Shaping a helical minibinder against a Bacteroidota barrel protein

The target was an outer membrane protein beta-barrel domain-containing protein from Bacteroidota. Its site was a largely hydrophobic surface formed by beta strands and neighbouring loops.

Target sequence: MKKLLTILGFLSFFALNSTEVKAQNYGTSLGLGLDFGDGRTFVGPSVRHHFSRNTALQAEVLFGGHTTVIQGFLQYAAPVKGAKGLEWYLGGGPKFQIYDRDRFFFVDDSYTAVYLVPMVGIDYKIQGAPLAIAFDWRPSIYIGDNRFLDSQPGRFGLGFRFTL

Starting minibinder, 89 residues: YAIIMILFEIIIDGLDDDALDIVYDTFAFEIPIIKKISDSEQAREAIRIIRQMMRIVEEEKRRRRRRRRRRRRRRRRRRRRRRRRRIPP

In silico complex, binder last:
């Protein structure tokens, strides 16, 4: 009984606070994300959502080789003065890199590596089109003790997202 | 608009065949989601652009298939000539 009331209260609060987004250039965008640099390139769906003028959430599910990357970022975003449609963002979040068992011959199941990923980048909303292009630096800090895995400072992101 | 499509073409030219398939499938997956979330003119325009980008990806895949067929024909011809001529290493 008490747990149900708590869940309903949280959902009601979230629903009331998830209404109108007053973002600088767009509220939500959905499209294509790339994560590249030192090592393998990953591609897949990418979404970026502004919760407020200066707060955004970005989530990506990317694929490359026999590997899946699931990552999310919480971002502080602000406009670049004198450049209409352009904003910069600073943030970070978790990255889960899931290796196929074919890739790890000695393992029966998939292996998941966890990284913490800070990021800094820019997002440009194209004036007159429902499109935003983004570029960021997203180094990956390895969280674990597997001797075959290490931090990846040379990772970059590129986004082609459609503004809704 | 044209600059955006040129940039997209440059980026997909650098992707391998598996990555091109992923790009196509991502866009195909996202179209029904966009339709479900929004019925705005912006959403309809976004879907038109997505479909155009999907056509660009398909055309690049066709170009790569044509180049592979030409290379296989050339390799078969070269192998037959080398067998006849007994070309030394």
């Amino acid at each position: 009984m008490k747990k149900l009331l708590t869940i309903l209260g949280f959902l009601s609060f979230f629903a009331l606070n998830s209404t109108e987004v007053k973002a600088q250039n767009y509220g939500t965008s959905l499209g294509l994300g790339l994560d590249f640099g030192d090592g393998r390139t990953f591609v897949g769906p990418s979404v970026r959502h502004h919760f407020s003028r200066n707060t955004a959430l970005q989530a990506e599910v990317l694929f490359g080789g026999h590997t899946t990357v699931i990552q999310g970022f919480l971002q502080y975003a602000a406009p670049v003065k004198g450049a209409k449609g352009l904003e910069w963002y600073l943030g970070g979040g978790p990255k889960f890199q899931i290796y196929d068992r074919d890739r790890f011959f000695f393992v029966d199941d998939s292996y998941t590596a966890v990284y913490l990923v800070p990021m800094v980048g820019i997002d440009y909303k194209i004036q007159g089109a429902p499109l935003a292009i983004a570029f960021d630096w997203r180094p990956s800090i390895y969280i674990g003790d597997n001797r075959f895995l290490d931090s990846q400072p040379g990772r970059f992101g590129l986004g082609f997202r459609f503004t809704l | 608009y044209a600059i955006i499509m040129i940039l997209f073409e440059i980026i997909i030219d650098g992707l391998d065949d598996d990555a091109l398939d992923i790009v196509y499938d991502t866009f195909a997956f996202e179209i029904p989601i966009i339709k479900k979330i929004s019925d705005s003119e912006q959403a309809r325009e976004a879907i038109r652009i997505i479909r155009q980008m999907m056509r660009i990806v398909e055309e690049e895949k066709r170009r790569r298939r044509r180049r592979r067929r030409r290379r296989r024909r050339r390799r078969r011809r070269r192998r037959r000539r080398r067998r006849r001529r007994r070309i030394p290493p």

Binder helix 1 lay against target Ile126, Leu131, Leu158 and Phe160. Helix 2 covered the target's surface around Leu30, Leu32 and Val43, and helix 3 met its Pro130 and Phe162. All structures and binding outcomes here came from prediction, not measurement. Each step mutated the best design so far, called the template, and was compared with it.

Step 1, Leu7Ala+Glu30Tyr, ranked far worse. Binder Leu7 had rested on target Phe160, and Glu30 on target Leu30 and Gly31. Alanine may have left the aromatic ring poorly covered, but the variant could not be placed reliably.

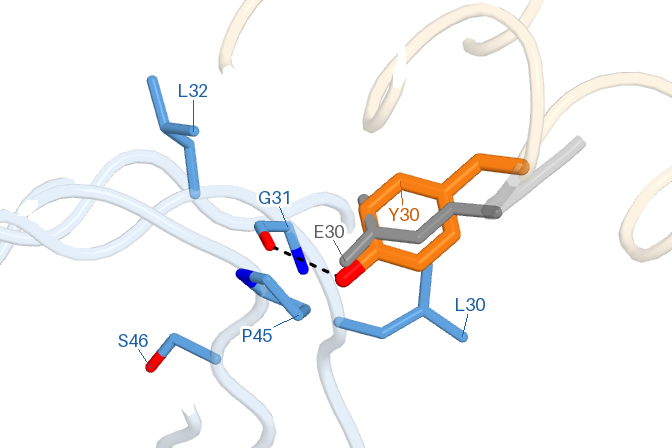
Glu30Tyr near target Leu30, Gly31 and Pro45, with the old side chain gray, the new one orange and target residues blue. These views use one predicted model apiece and draw its polar contacts as dashes; the text goes by what most predictions agree on, which may be fewer bonds.

Step 2, Ile4Leu+Leu7Ile, was expected to reduce affinity. In helix 1, residue 4 kept target Leu131 but traded Ile126 for Ile133, while residue 7 stayed on target Phe160. Leucine and isoleucine differ only in branching, so shape probably mattered here.

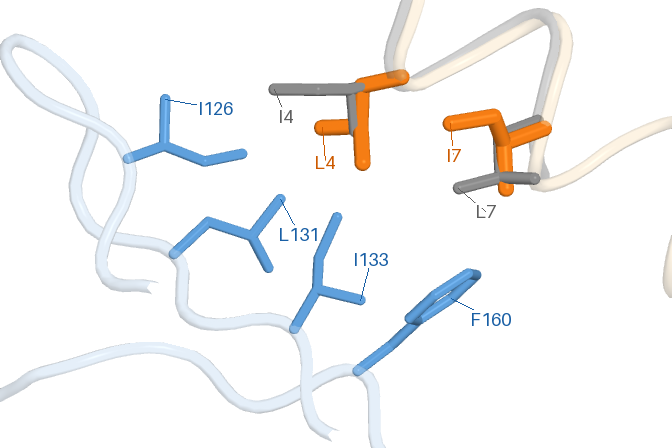
Ile4Leu+Leu7Ile beside target Ile126, Leu131, Ile133 and Phe160.

In step 3, Glu30Lys+Glu45Ala ranked much worse. The mutations reversed the charge beside target Leu30 and shortened a helix 3 side chain that had leaned on target Pro130. No dependable complex emerged to show which mattered.

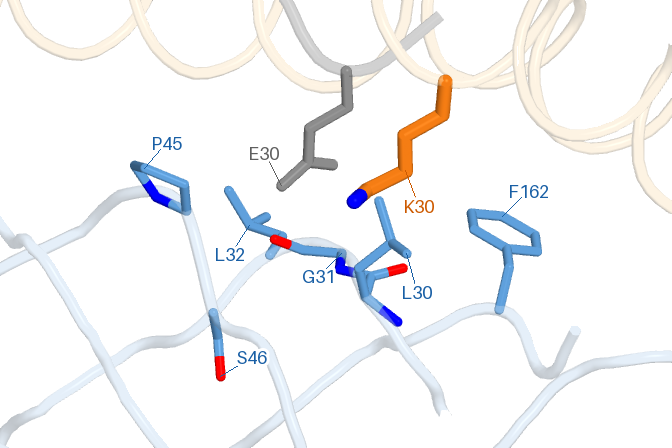
Glu30Lys near target Leu30, Gly31 and Phe162.

Step 4, Leu15Tyr+Glu30Ala, was expected to reduce affinity sharply. The binder's loop residue Leu15 had only grazed target Leu34 and Thr41. Added bulk there, or lost reach toward target Leu30 and Gly31, could have been responsible, though the new arrangement was uncertain.

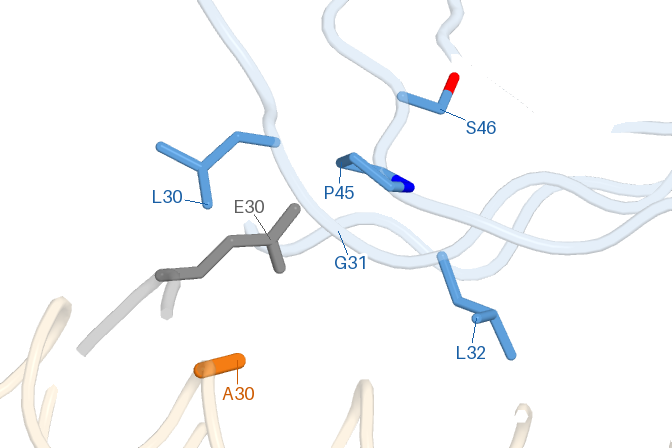
Glu30Ala beside target Leu30, Gly31 and Leu32.

With Ile22His+Phe27Ala, step 5 ranked far worse. On helix 2, Ile22 had contacted target Val43 and Phe63, and Phe27 had covered target Leu32. Removing the large phenyl ring was a plausible cost, but without a trustworthy placement it could not be separated from the histidine's effect.

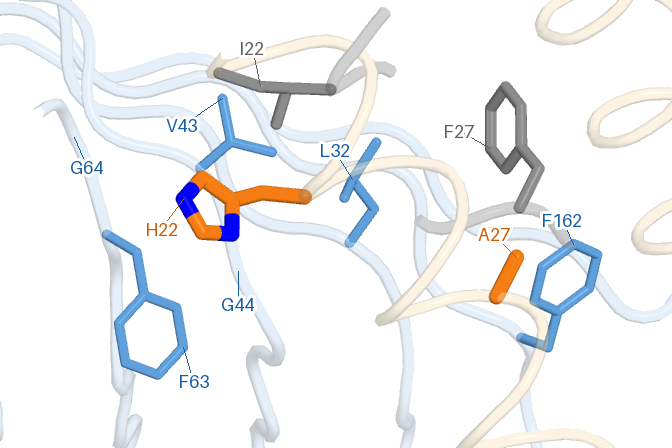
Ile22His+Phe27Ala with target Leu32, Val43 and Phe63.

Step 6, Glu30Ala+Gln42Arg, ranked worse. Binder Ala30 only brushed target Leu11 and Leu30, and Arg42 remained as loosely engaged as the glutamine. Helix 2 gained contacts with target Leu4, Ile7 and Phe162, but its Thr26 left target Gly44 and its Ile33 left target Leu30, suggesting a poorer seat on the strands.

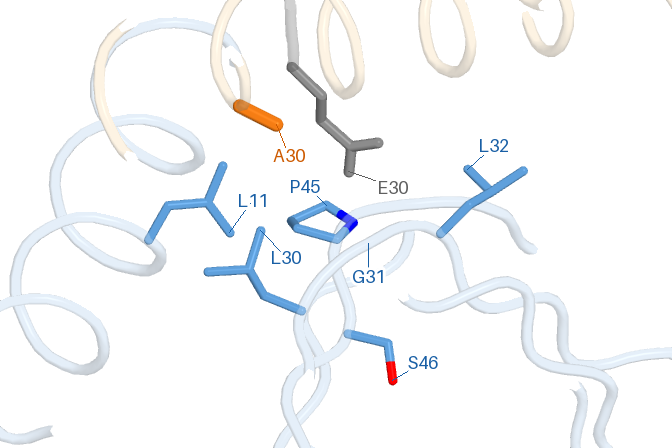
Glu30Ala with target Leu11, Leu30 and Gly31.

In step 7, Ile4Ala+Leu15Ala+Ile22Leu was expected to reduce affinity. Binder Ala4 met target Ile133 instead of Ile126 and Leu131, and the binder's loop lost its light contact at position 15. Since Leu22 retained target Val43 and Phe63, the smaller hydrophobic surface of the alanines seemed the likelier cause.

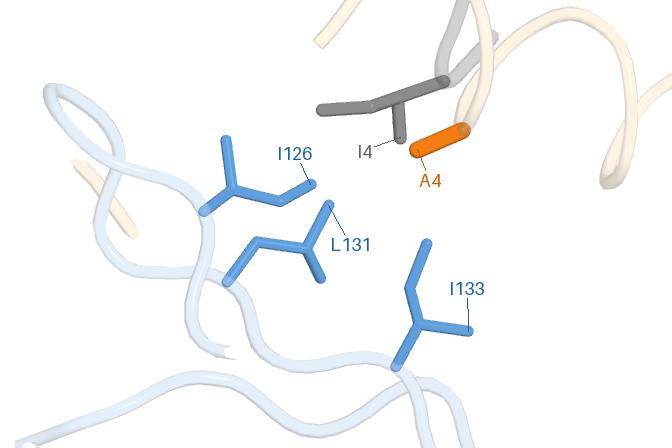
Ile4Ala among target Ile126, Leu131 and Ile133.

Step 8, Thr26Ser+Glu30Ser, ranked far worse. Binder Thr26 had nestled against target Leu32, Gly44 and Pro45, a helical turn from binder Glu30. Serine offers less packing surface and forms helices less readily than glutamate, either of which might explain why no convincing complex was predicted.

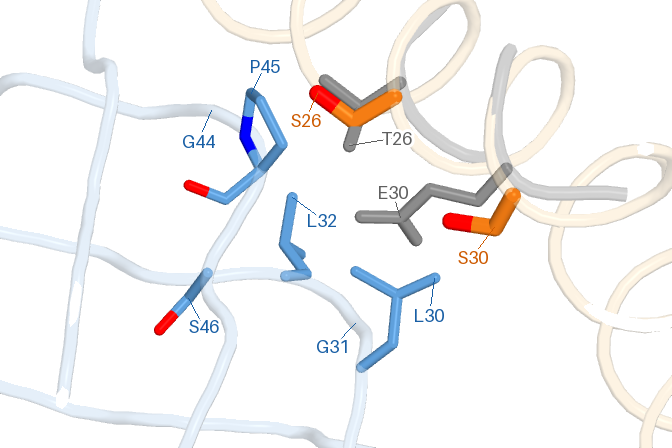
Overlay of Thr26Ser+Glu30Ser near target Leu30, Leu32, Gly44 and Pro45.

Step 9, Tyr1Gln+Leu7Phe, was expected to enhance affinity greatly. Binder residue 1 made no lasting contact before or after, whereas Phe7 kept target Phe160 and also reached Ile133. A broad aromatic ring probably filled this hydrophobic patch better, although it was not tested alone. Both mutations entered the template.

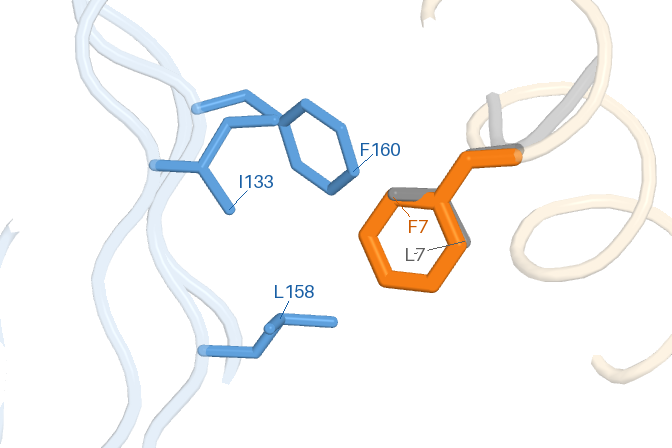
Leu7Phe beside target Ile133, Leu158 and Phe160.

In step 10, Glu30Met+Gln42Val+Ile49Phe ranked much worse than the new template. Binder Met30 added target Phe162, Phe49 added target Ala129, and Val42 stayed peripheral. However, binder Val23 and Thr26 lost target Val43 and Gly44, respectively, so the added hydrophobic contacts may have come at the expense of helix 2's fit.

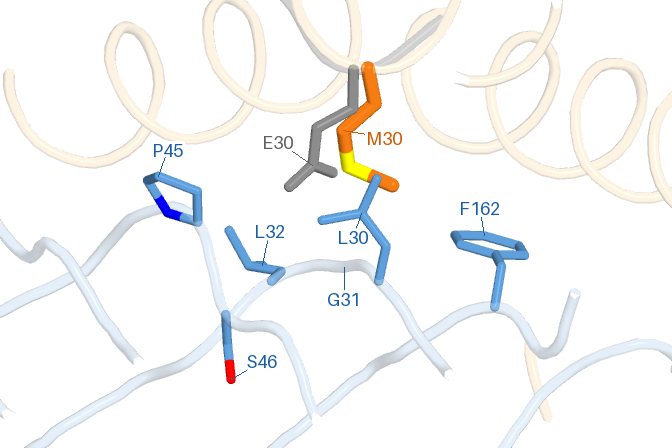
Glu30Met near target Leu30, Gly31 and Phe162.

Step 11, Ile49Asp+Ile50Met, left predicted affinity about level and was not carried forward. Both helix 3 positions still touched target Phe162, though Asp49 gave up target Pro130. This part of the interface apparently tolerated a different shape and even a charge.

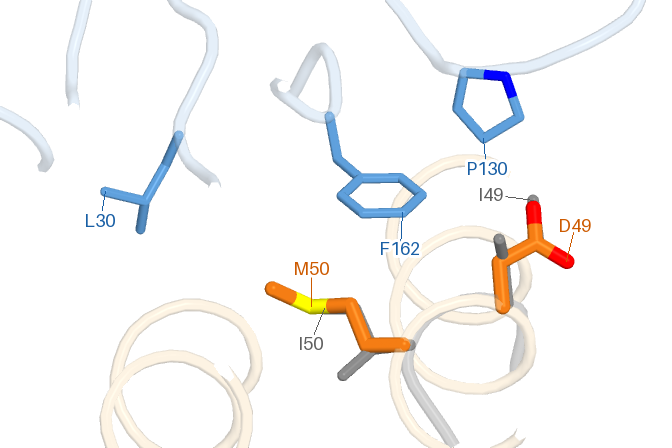
Overlay of Ile49Asp+Ile50Met with target Leu30, Pro130 and Phe162.

For step 12, Ile4Leu+Gln42Asn+Ala46Met, a large reduction in affinity was expected. Binder Leu4 lost target Ile126, as in step 2, and Asn42 made no stable contact. The longer Met46 reached target Leu164 while binder Ile34 lost it, suggesting that one side chain displaced the other.

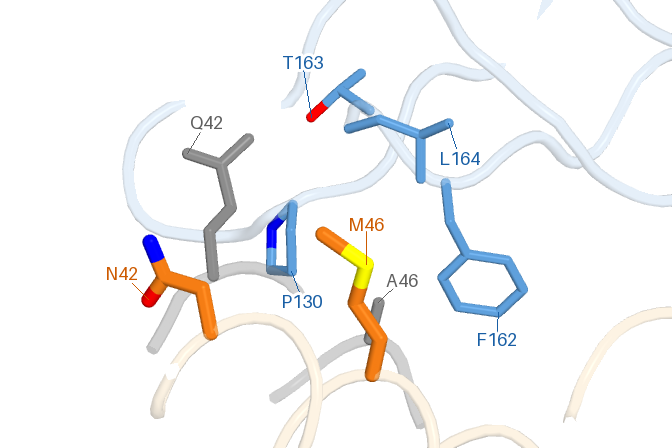
Ala46Met+Gln42Asn beside target Pro130, Phe162, Thr163 and Leu164.

Step 13, Ile4Phe+Ala19Tyr+Glu30Tyr, ranked worse. Binder Phe4 added target Ile133 and Phe160, Tyr19 hydrogen-bonded to the target backbone at Thr41, and Tyr30 did so at target Gly31 and Ser46. These gains did not explain the result. Binder Val23, Thr26 and Ile34 lost target Val43, Gly44 and Leu164, respectively, so accommodating the rings may have disturbed the surrounding fit.

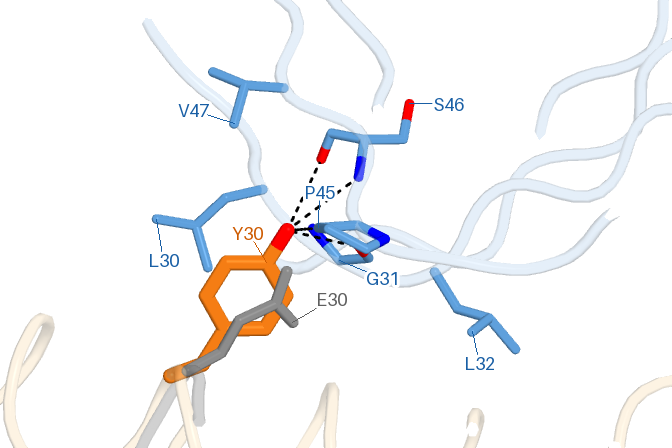
Glu30Tyr with target Leu30, Gly31, Pro45 and Ser46.

In step 14, Phe8Leu+Glu45Asn was expected to reduce affinity substantially. Binder Leu8 still met target Phe160, and Asn45 still met target Pro130. Binder Ile11 lost the Phe160 ring as binder Met53 gained it. This hinted that an aromatic residue 8 helped organize the patch, though the contacts hardly accounted for so large a drop.

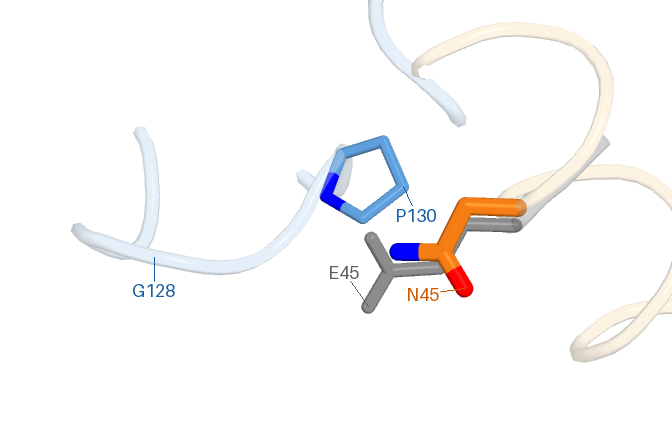
Glu45Asn near target Gly128 and Pro130.

Step 15, Gln1Met+Ile22Glu+Ala46Ser, ranked better and became the template. Binder Met1 grazed target Ala129, Glu22 kept target Val43 and Phe63, presumably through its methylene groups, and Ser46 kept target Phe162 but left Pro130. In helix 1, Ile4 exchanged target Leu131 for Ile133, and Phe7 gained target Leu158. That repacking may have helped, but no single mutation could be credited.

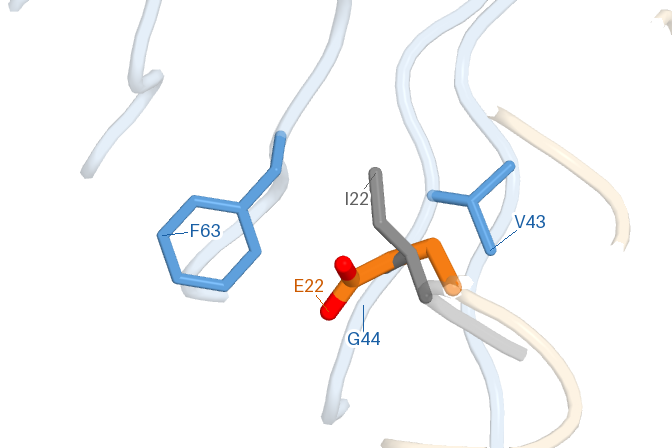
Overlay of Ile22Glu beside target Val43, Gly44 and Phe63.

Step 16, Ala19Asn+Gln42Arg+Ile50Ala, ranked far worse. In the template, binder Gln42 now lay on target Pro130 and hydrogen-bonded to target Thr163 and the backbone of Thr163 and Leu164. Binder Ile50 covered target Phe162, while Ala19 merely skimmed target Val43. Disrupted hydrogen bonds and lost hydrophobic cover were plausible causes, although the variant's position was unresolved.

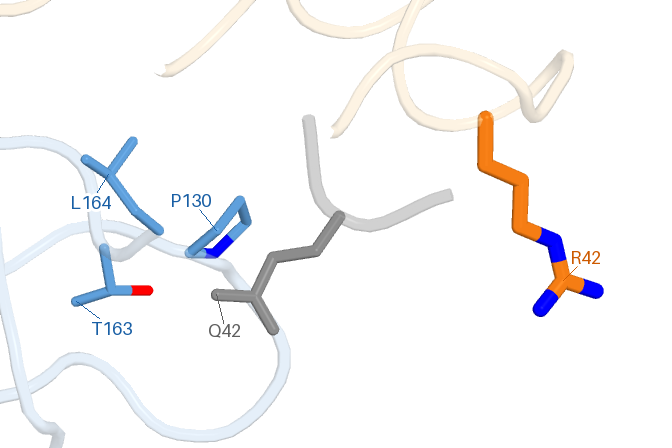
Overlay of Gln42Arg with target Pro130, Thr163 and Leu164.

The best design came from step 15 and carried Tyr1Met+Leu7Phe+Ile22Glu+Ala46Ser relative to the start. It ranked far better than the starting binder, and its interface was predicted with confidence.

Final sequence: MAIIMIFFEIIIDGLDDDALDEVYDTFAFEIPIIKKISDSEQARESIRIIRQMMRIVEEEKRRRRRRRRRRRRRRRRRRRRRRRRRIPP

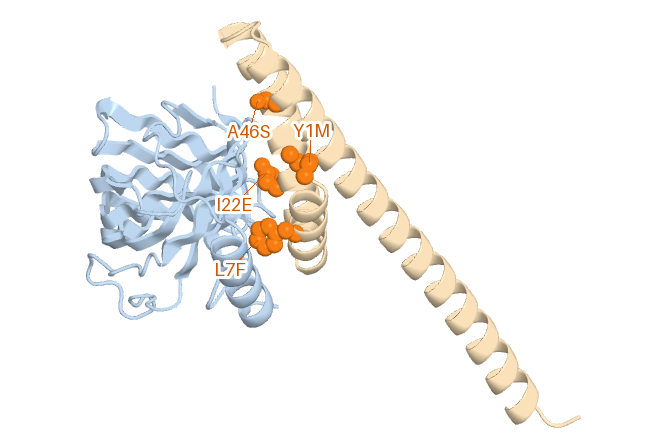
The final complex, with the target pale blue, the binder pale orange and side chains that differ from the start as orange spheres.

Overall, the predictions favored a hydrophobic helix 1, with binder Phe7, Phe8 and Ile11 around target Leu158 and Phe160, and binder Ile4 against target Ile126. On helix 2, they favored Val23, Thr26 and Phe27 over target Leu32, and Glu30 beside target Leu30 and Gly31. On helix 3, they favored a hydrogen-bonding Gln42, a small residue 46, and a sizeable hydrophobic residue 50 on target Phe162. Acidic side chains were tolerated at binder positions 22 and 49.

Because mutations always came in groups, individual preferences remained inferences. Still, every variant that replaced binder Ile4 or Glu30 ranked worse. The other changes to avoid were trimming hydrophobic contact residues to alanine and adding bulk that won new contacts while unseating existing ones.